A lone tryptophan, set on a strand among lysines and arginines, marks this site on a DUF6641 family protein from Hyphomicrobiales. The binder is a 93-residue helical minibinder. Structures and outcomes alike are computed rather than measured, with each change judged by how a predicted complex responds.

Target sequence: MESTMNALKGLTFAAVPRENTLTPQQKRRNKLTAHLREQLAMAEAEIDGRVHVVKKRRWERTEDGQKHLIEVDKRLKQWWKPQGDGKVLLSVRYGAKPIEFEKGKDAVLLADVKELATVLPKLIAATEAGELDTHINAVTRAKQPVVAKR

Starting binder: GELEDFLEDFKDQANESAINFMEKRYGTGSASSERKMERFMDIFEPYLERQVRRFRRAEAAGEDSDSVANMSSDEMDAKIDGLIRRAYREFQQ

This is the structural model for those sequences.
Amino acid sequence: MESTMNALKGLTFAAVPRENTLTPQQKRRNKLTAHLREQLAMAEAEIDGRVHVVKKRRWERTEDGQKHLIEVDKRLKQWWKPQGDGKVLLSVRYGAKPIEFEKGKDAVLLADVKELATVLPKLIAATEAGELDTHINAVTRAKQPVVAKR
Amino acid sequence: GELEDFLEDFKDQANESAINFMEKRYGTGSASSERKMERFMDIFEPYLERQVRRFRRAEAAGEDSDSVANMSSDEMDAKIDGLIRRAYREFQQ
């Protein structure tokens, strides 16, 4: 009798943000969380012993000289490095630069690769909550001129 | 080395962004959208190639090697967006 009524009660509704209405900081958060989710998928596959492949489309000239939209493997760049003692260093990157979590500390130290499945979701949540905003902004500052040496 | 890794990443991302830009405007899976994609990408490739040559010249001159190697994600996106917009203005003519 009530199958069509009140299913929505108690839910919180929100508008889906459109890219053209996002603030610059929200765009930076979204870019970092997208990469963190990519790293999480890679880590989960490694933990499970699975091969992880992501396809993307690419406009490229083939051997016959014709141009085609082709499907290629996306180049996935792993953010973690095994250490000699079994531990793992995770470098959270925004572009080419690692985020510095504390002065002089630009990595998260993990006991093993399995901890990636716990730590990456925490980093995603922290990013969404704005906890990394200042760290992101620190690596996005405008370049300074480099004085050439003679 | 690091320059060639950067250039490969830049070209990959520029290619993907240009494809996504056109698909957003004209869709996928029709002869019309495929023809538009081909025409746009023919216009876009010279813009991308010129930017790549500009990066190589800057590296060879030694003036911005650190800044190219450390280009922020926002700066890369802005550069790619600029190339796409210039190519699209030509495409619309």

Binder helices 1 and 2 meet the target around Trp59, while helix 3 reaches the target's Arg28, Lys31 and Tyr94. Every replacement is in the binder, and each mutant is made from and compared with the parent, the best design so far.

## Mutant 1

Q: What does p.Ile19Val + p.Glu63Arg + p.Asp77Glu do?

A: Predicted binding is essentially unchanged, so the parent stays. The smaller Val19 keeps target Leu69 but loses Arg57 and Arg58. Glu77 preserves the salt bridge to target Lys31, and loop position 63 hardly engages either way.

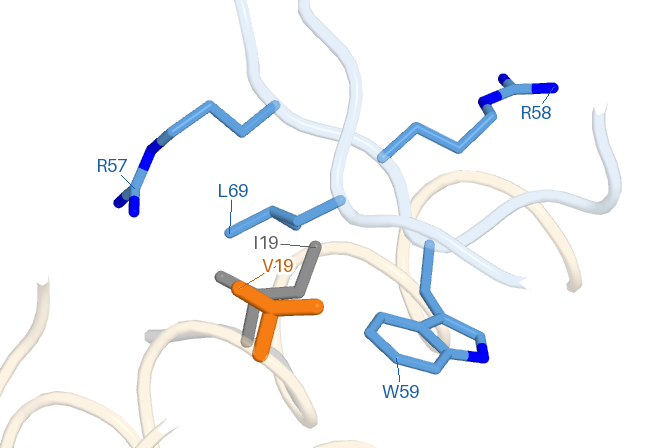
The p.Ile19Val site, with the old side chain gray, the new one orange, and target Arg57, Arg58 and Leu69 blue. Throughout, dashed lines are the polar contacts of just the one model drawn; some don't hold up in repeat predictions, and the text doesn't count them.

## Mutant 2

Q: How does p.Asp12Trp + p.Ile19Leu + p.Met41Phe fare?

A: Computed binding goes down. Trp12 lies against target Lys56 and Arg58 but cannot form Asp12's salt bridges with them, a likely cost. Leu19 loses target Arg58, while Phe41 still meets target Trp59.

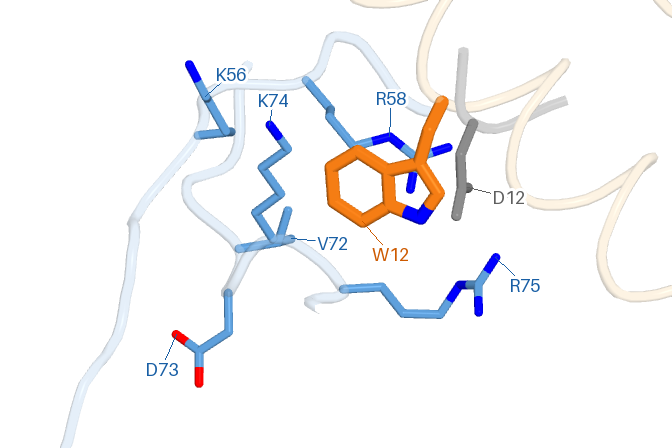
Replacement p.Asp12Trp beside target Lys56, Arg58, Val72 and Lys74.

## Mutant 3

Q: What follows from p.Glu8Gln + p.Asn15Trp + p.Asp74Tyr?

A: Predicted binding is reduced. Gln8 loses the salt bridge to target Arg75, and Trp15 the hydrogen bond to the backbone of target Trp59. Tyr74 hydrogen-bonds to target Arg28 but gives up charge pairing with Arg28 and Lys31. Any of these losses could matter.

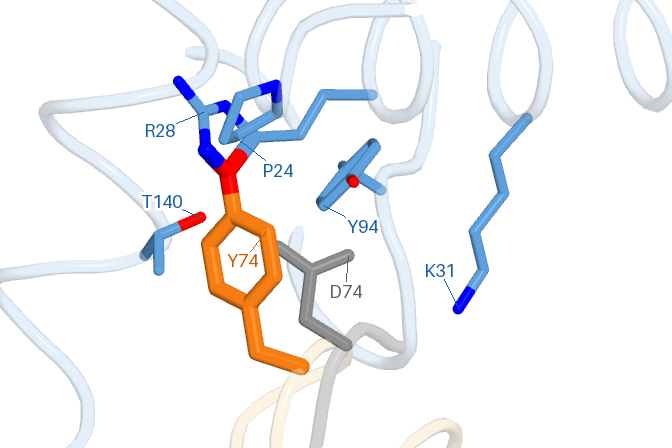
Replacement p.Asp74Tyr among target Arg28, Lys31, Tyr94 and Thr140.

## Mutant 4

Q: What is the effect of p.Asp12Glu + p.Glu23Arg + p.Lys24Ser?

A: Computed binding goes down sharply, and no reliable complex emerges. Arg23 puts a positive charge where glutamate pairs with target Arg57, so repulsion is plausible. The longer Glu12 may also fit poorly between target Lys56 and Arg58.

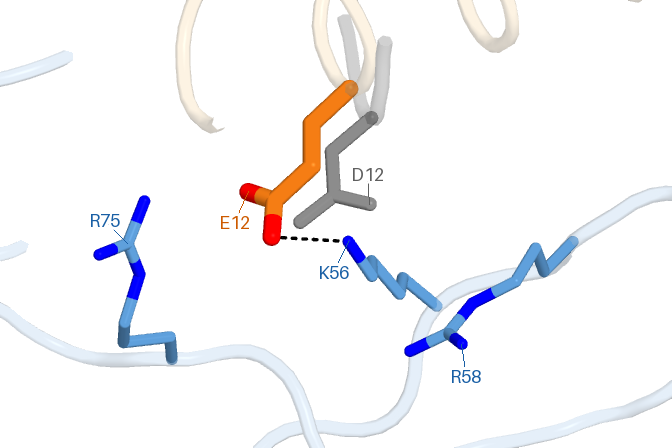
Replacement p.Asp12Glu near target Lys56, Arg58 and Arg75.

## Mutant 5

Q: How does p.Asp12Trp + p.Glu63Val + p.Asp74Tyr compare with the parent?

A: It is predicted to be very harmful. The binder's placement is uncertain, so new contacts cannot be read. Removing Asp12 and Asp74 probably undoes salt bridges on helices 1 and 3 at once.

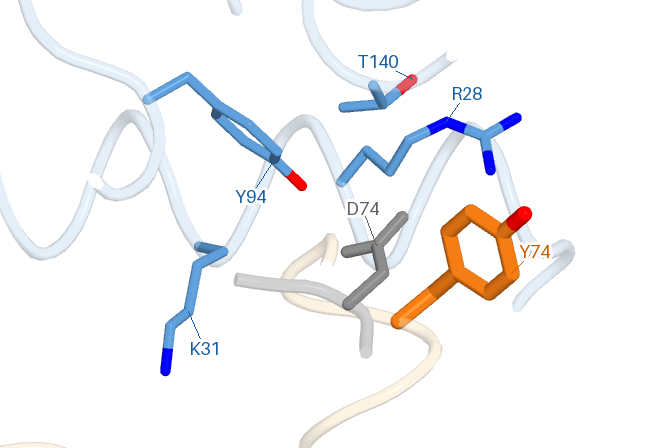
Target Arg28, Lys31 and Tyr94 around p.Asp74Tyr.

## Mutant 6

Q: What happens with p.Met41Ile + p.Met71Leu + p.Asp74Phe?

A: Predicted binding is reduced. Phe74 rests on target Arg28 without aspartate's salt bridges or its hydrogen bond to target Tyr94. Ile41 keeps target Trp59, but binder Asp12 and Ile19 lose their hold on target Arg58, so the cost may be spread out.

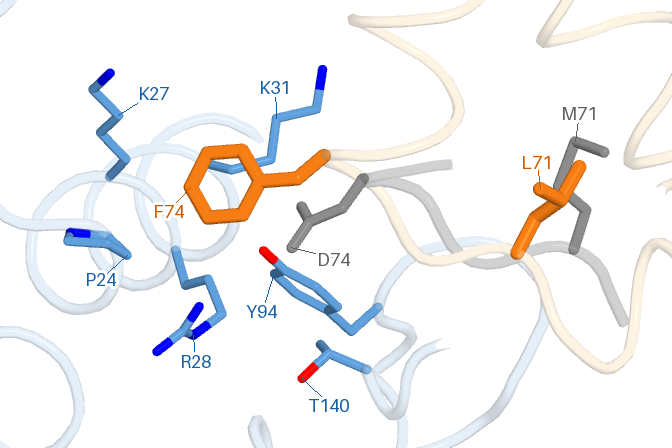
Replacements p.Met71Leu + p.Asp74Phe near target Arg28, Lys31 and Tyr94.

## Mutant 7

Q: What comes of p.Glu8Asp + p.Ile19Glu + p.Thr28Trp?

A: Predicted binding is greatly reduced, leaving no trustworthy arrangement to inspect. In the parent, Ile19 nestles against target Arg57, Arg58 and Leu69. A charge may suit that packing poorly, and the shorter Asp8 may struggle to reach target Arg75.

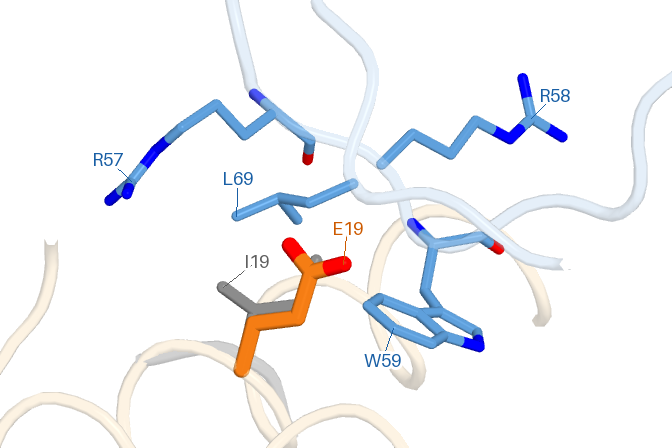
Replacement p.Ile19Glu laid onto the parent's pose, with target Arg57, Arg58 and Leu69.

## Mutant 8

Q: What does p.Glu8Pro + p.Asp12Thr do?

A: The pair is predicted to be harmful. Pro8 lets go of target Arg75, and Thr12 only grazes target Lys56, so neither position keeps its salt bridges. Proline may also disturb helix 1.

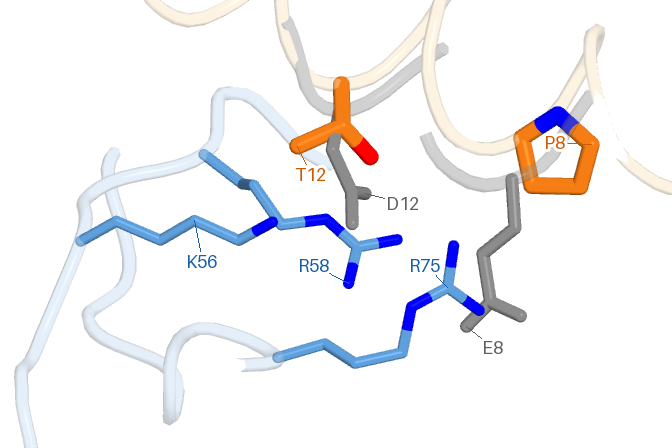
Replacements p.Glu8Pro + p.Asp12Thr facing target Lys56, Arg58 and Arg75.

## Mutant 9

Q: How does p.Glu23Trp + p.Glu38Tyr + p.Asp42Gln fare?

A: Predicted binding is about unchanged, and the parent is kept. The binder shifts, Tyr38 adds hydrogen bonds to target His68 and the Leu69 backbone, and Gln42 meets target Trp59. These gains may offset the salt bridges lost at binder positions 9, 23 and 42.

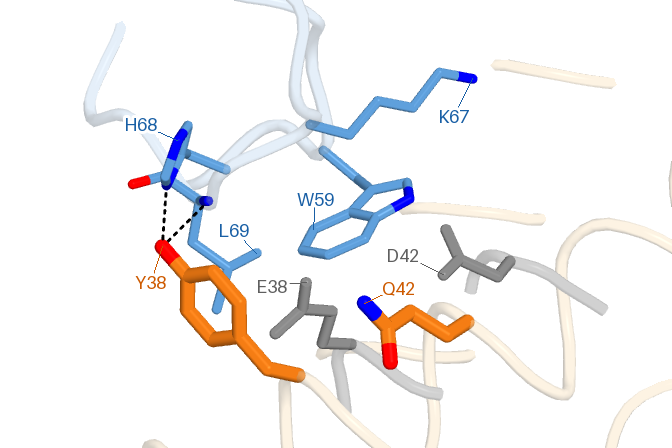
Replacements p.Glu38Tyr + p.Asp42Gln beside target Trp59, Lys67, His68 and Leu69.

## Mutant 10

Q: What follows from p.Asp5Glu + p.Asp42Met?

A: Computed binding goes up, and this mutant becomes the parent. Position 42 trades a salt bridge with target Lys67 for packing against Trp59, whose ring suits a flexible, nonpolar methionine. The binder shifts, pairing its Glu16 and Glu34 with target Lys56 and Arg57 respectively, while its Asp12 loses the bridge to target Arg58. Position 5 makes no lasting contact, so Met42 is the likelier cause, though it is not tested alone.

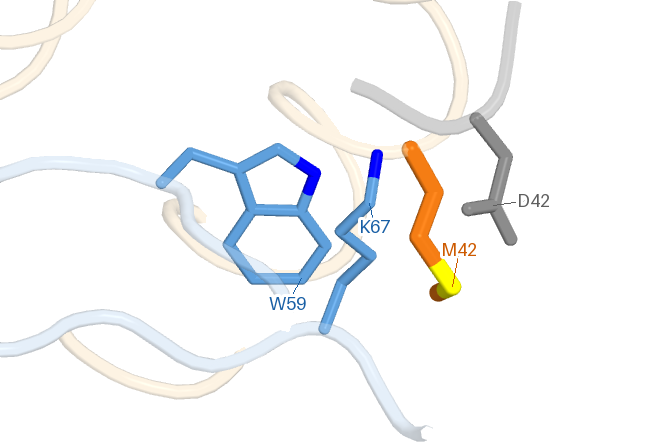
Replacement p.Asp42Met beside target Trp59 and Lys67.

## Mutant 11

Q: What is the effect of p.Ala69His + p.Asn70Gly?

A: It is predicted to be harmless, but is not carried forward. These loop positions at most brush the target before and after, which may explain their tolerance.

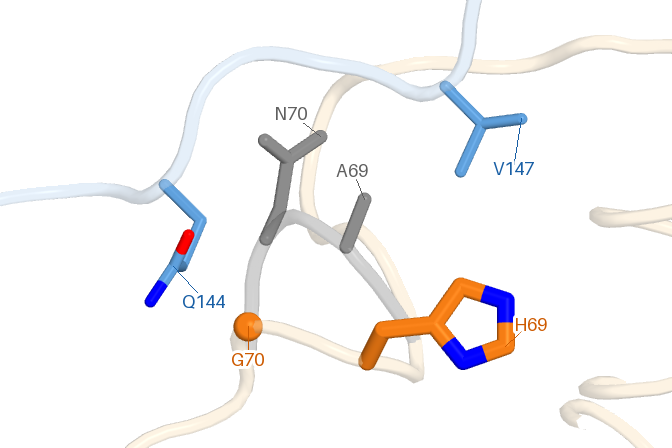
Replacements p.Ala69His + p.Asn70Gly near target Gln144 and Val147, with the parent laid onto the new pose.

## Mutant 12

Q: What happens with p.Glu5Val + p.Met41Tyr?

A: Computed binding goes down. Tyr41 reaches target Lys67 as well as Trp59, but the binder moves. Its Asn15 loses the hydrogen bond to Trp59, and its Glu16 parts from target Lys56. The bulkier ring may be nudging helix 1 out of place.

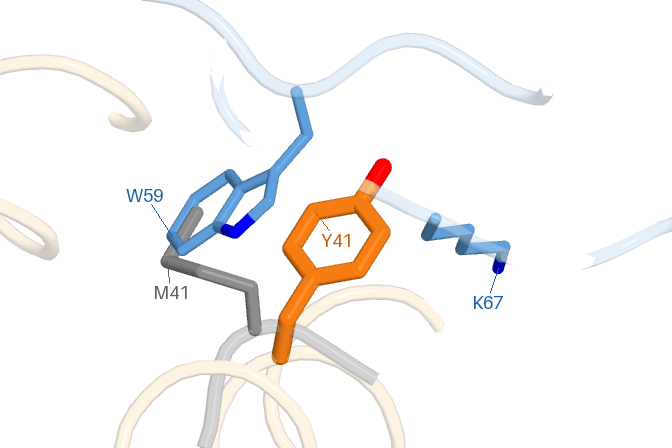
Target Trp59 and Lys67 next to p.Met41Tyr.

## Mutant 13

Q: What comes of p.Leu3Phe + p.Met42Asp + p.Ser72Asn?

A: Predicted binding is reduced. Asp42 leaves target Trp59 to pair with Lys67 again, and the salt bridges from binder Glu16 and Glu34 disappear. This reversal supports a role for Met42, although Asn72, now resting more fully on target Thr140, could contribute to the drop.

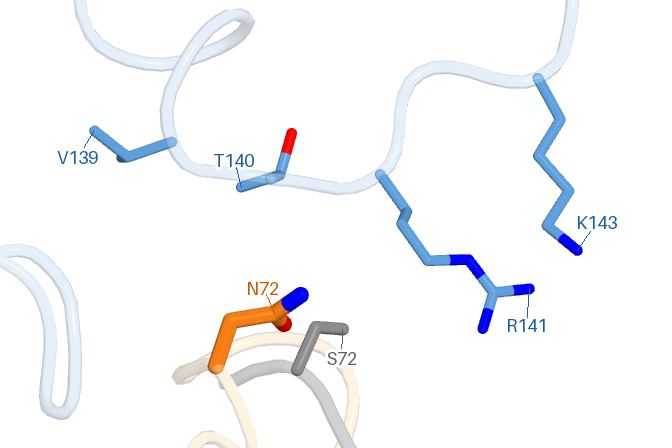
Replacement p.Ser72Asn near target Thr140 and Lys143.

## Mutant 14

Q: How does p.Ala69Glu + p.Asp74Met compare with the parent?

A: Computed binding goes down steeply, and the binder finds no dependable position. Ala69 has no stable target contact in the parent, so suspicion falls on Met74, which cannot reproduce aspartate's polar bonds to target Arg28, Lys31 and Tyr94.

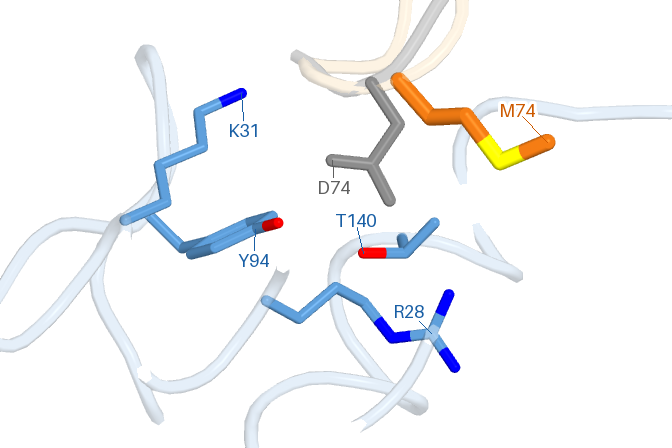
Replacement p.Asp74Met laid onto the parent's pose, with target Arg28, Lys31 and Tyr94.

## Mutant 15

Q: What does p.Glu45Asp + p.Ala69Ser + p.Ser73Ala do?

A: Predicted binding is improved, making this the new parent. Asp45 keeps the salt bridge to target Lys67, which binder Glu49 now joins, and binder Asp12 regains target Arg58. Ala73 exchanges hydrogen bonds to target Lys31 for packing against Tyr94, and binder Asp74 also loses its bridge to Lys31. Ser69 stays clear of the target. With such mixed changes, no single replacement can be credited.

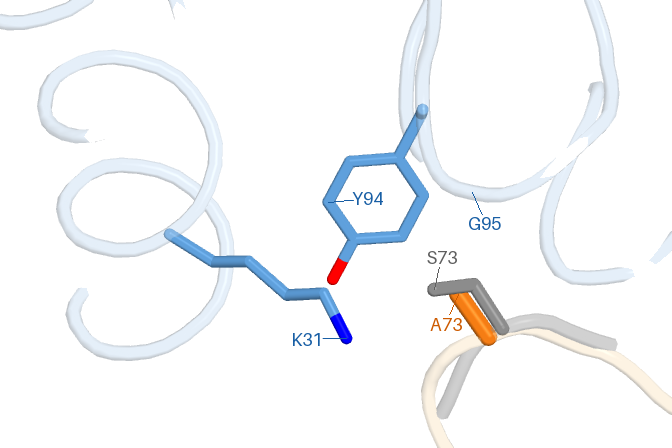
Replacement p.Ser73Ala beside target Lys31, Tyr94 and Gly95.

## Mutant 16

Q: How does p.Asp45Tyr + p.Ser72Asn fare?

A: It is predicted to be strongly harmful. Tyr45 retains target Trp59 but loses Lys67, and the binder shifts, breaking the salt bridges of its Glu16 and Glu34. These losses apparently outweigh a new hydrogen bond from Asn72 to the backbone of target Thr140.

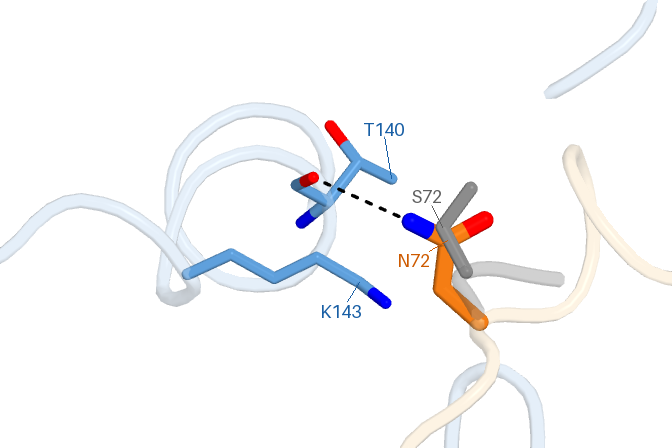
Target Thr140 and Lys143 beside p.Ser72Asn.

## What the predictions favor

The best design is mutant 15, with predicted binding greatly improved over the start. It carries p.Asp5Glu + p.Asp42Met + p.Glu45Asp + p.Ala69Ser + p.Ser73Ala.

Final binder: GELEEFLEDFKDQANESAINFMEKRYGTGSASSERKMERFMMIFDPYLERQVRRFRRAEAAGEDSDSVSNMSADEMDAKIDGLIRRAYREFQQ

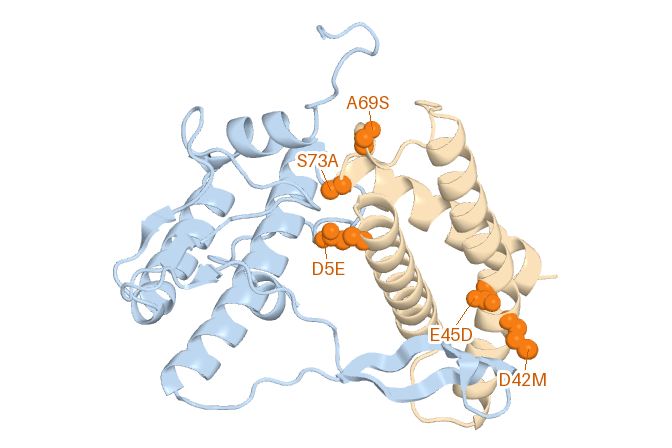
The final complex, with the target pale blue, the binder pale orange and side chains that differ from the start as orange spheres.

The predictions favor acidic side chains facing the target's positive charges, at binder positions 9, 12, 16 and 23 on helix 1, positions 34, 45 and 49 on helix 2, and positions 74 and 77 on helix 3. Among these they favor modest nonpolar groups: Ile19 on target Leu69, Met41 and Met42 on target Trp59, and Ala73 on target Tyr94. Binder Asn15 supplies a hydrogen bond to the Trp59 backbone.

Because replacements come in groups, what to avoid is an inference. Every mutant that alters binder Glu8, Asp12, Met41 or Asp74, or introduces Asn72, has reduced predicted binding. A charge at 19, a positive charge at 23 and an aromatic ring at 45 also look unfavorable. Overall, the predictions favor keeping the aspartates at 12 and 74 and an acid at 45, while packing flexible nonpolar side chains against the target's tryptophan.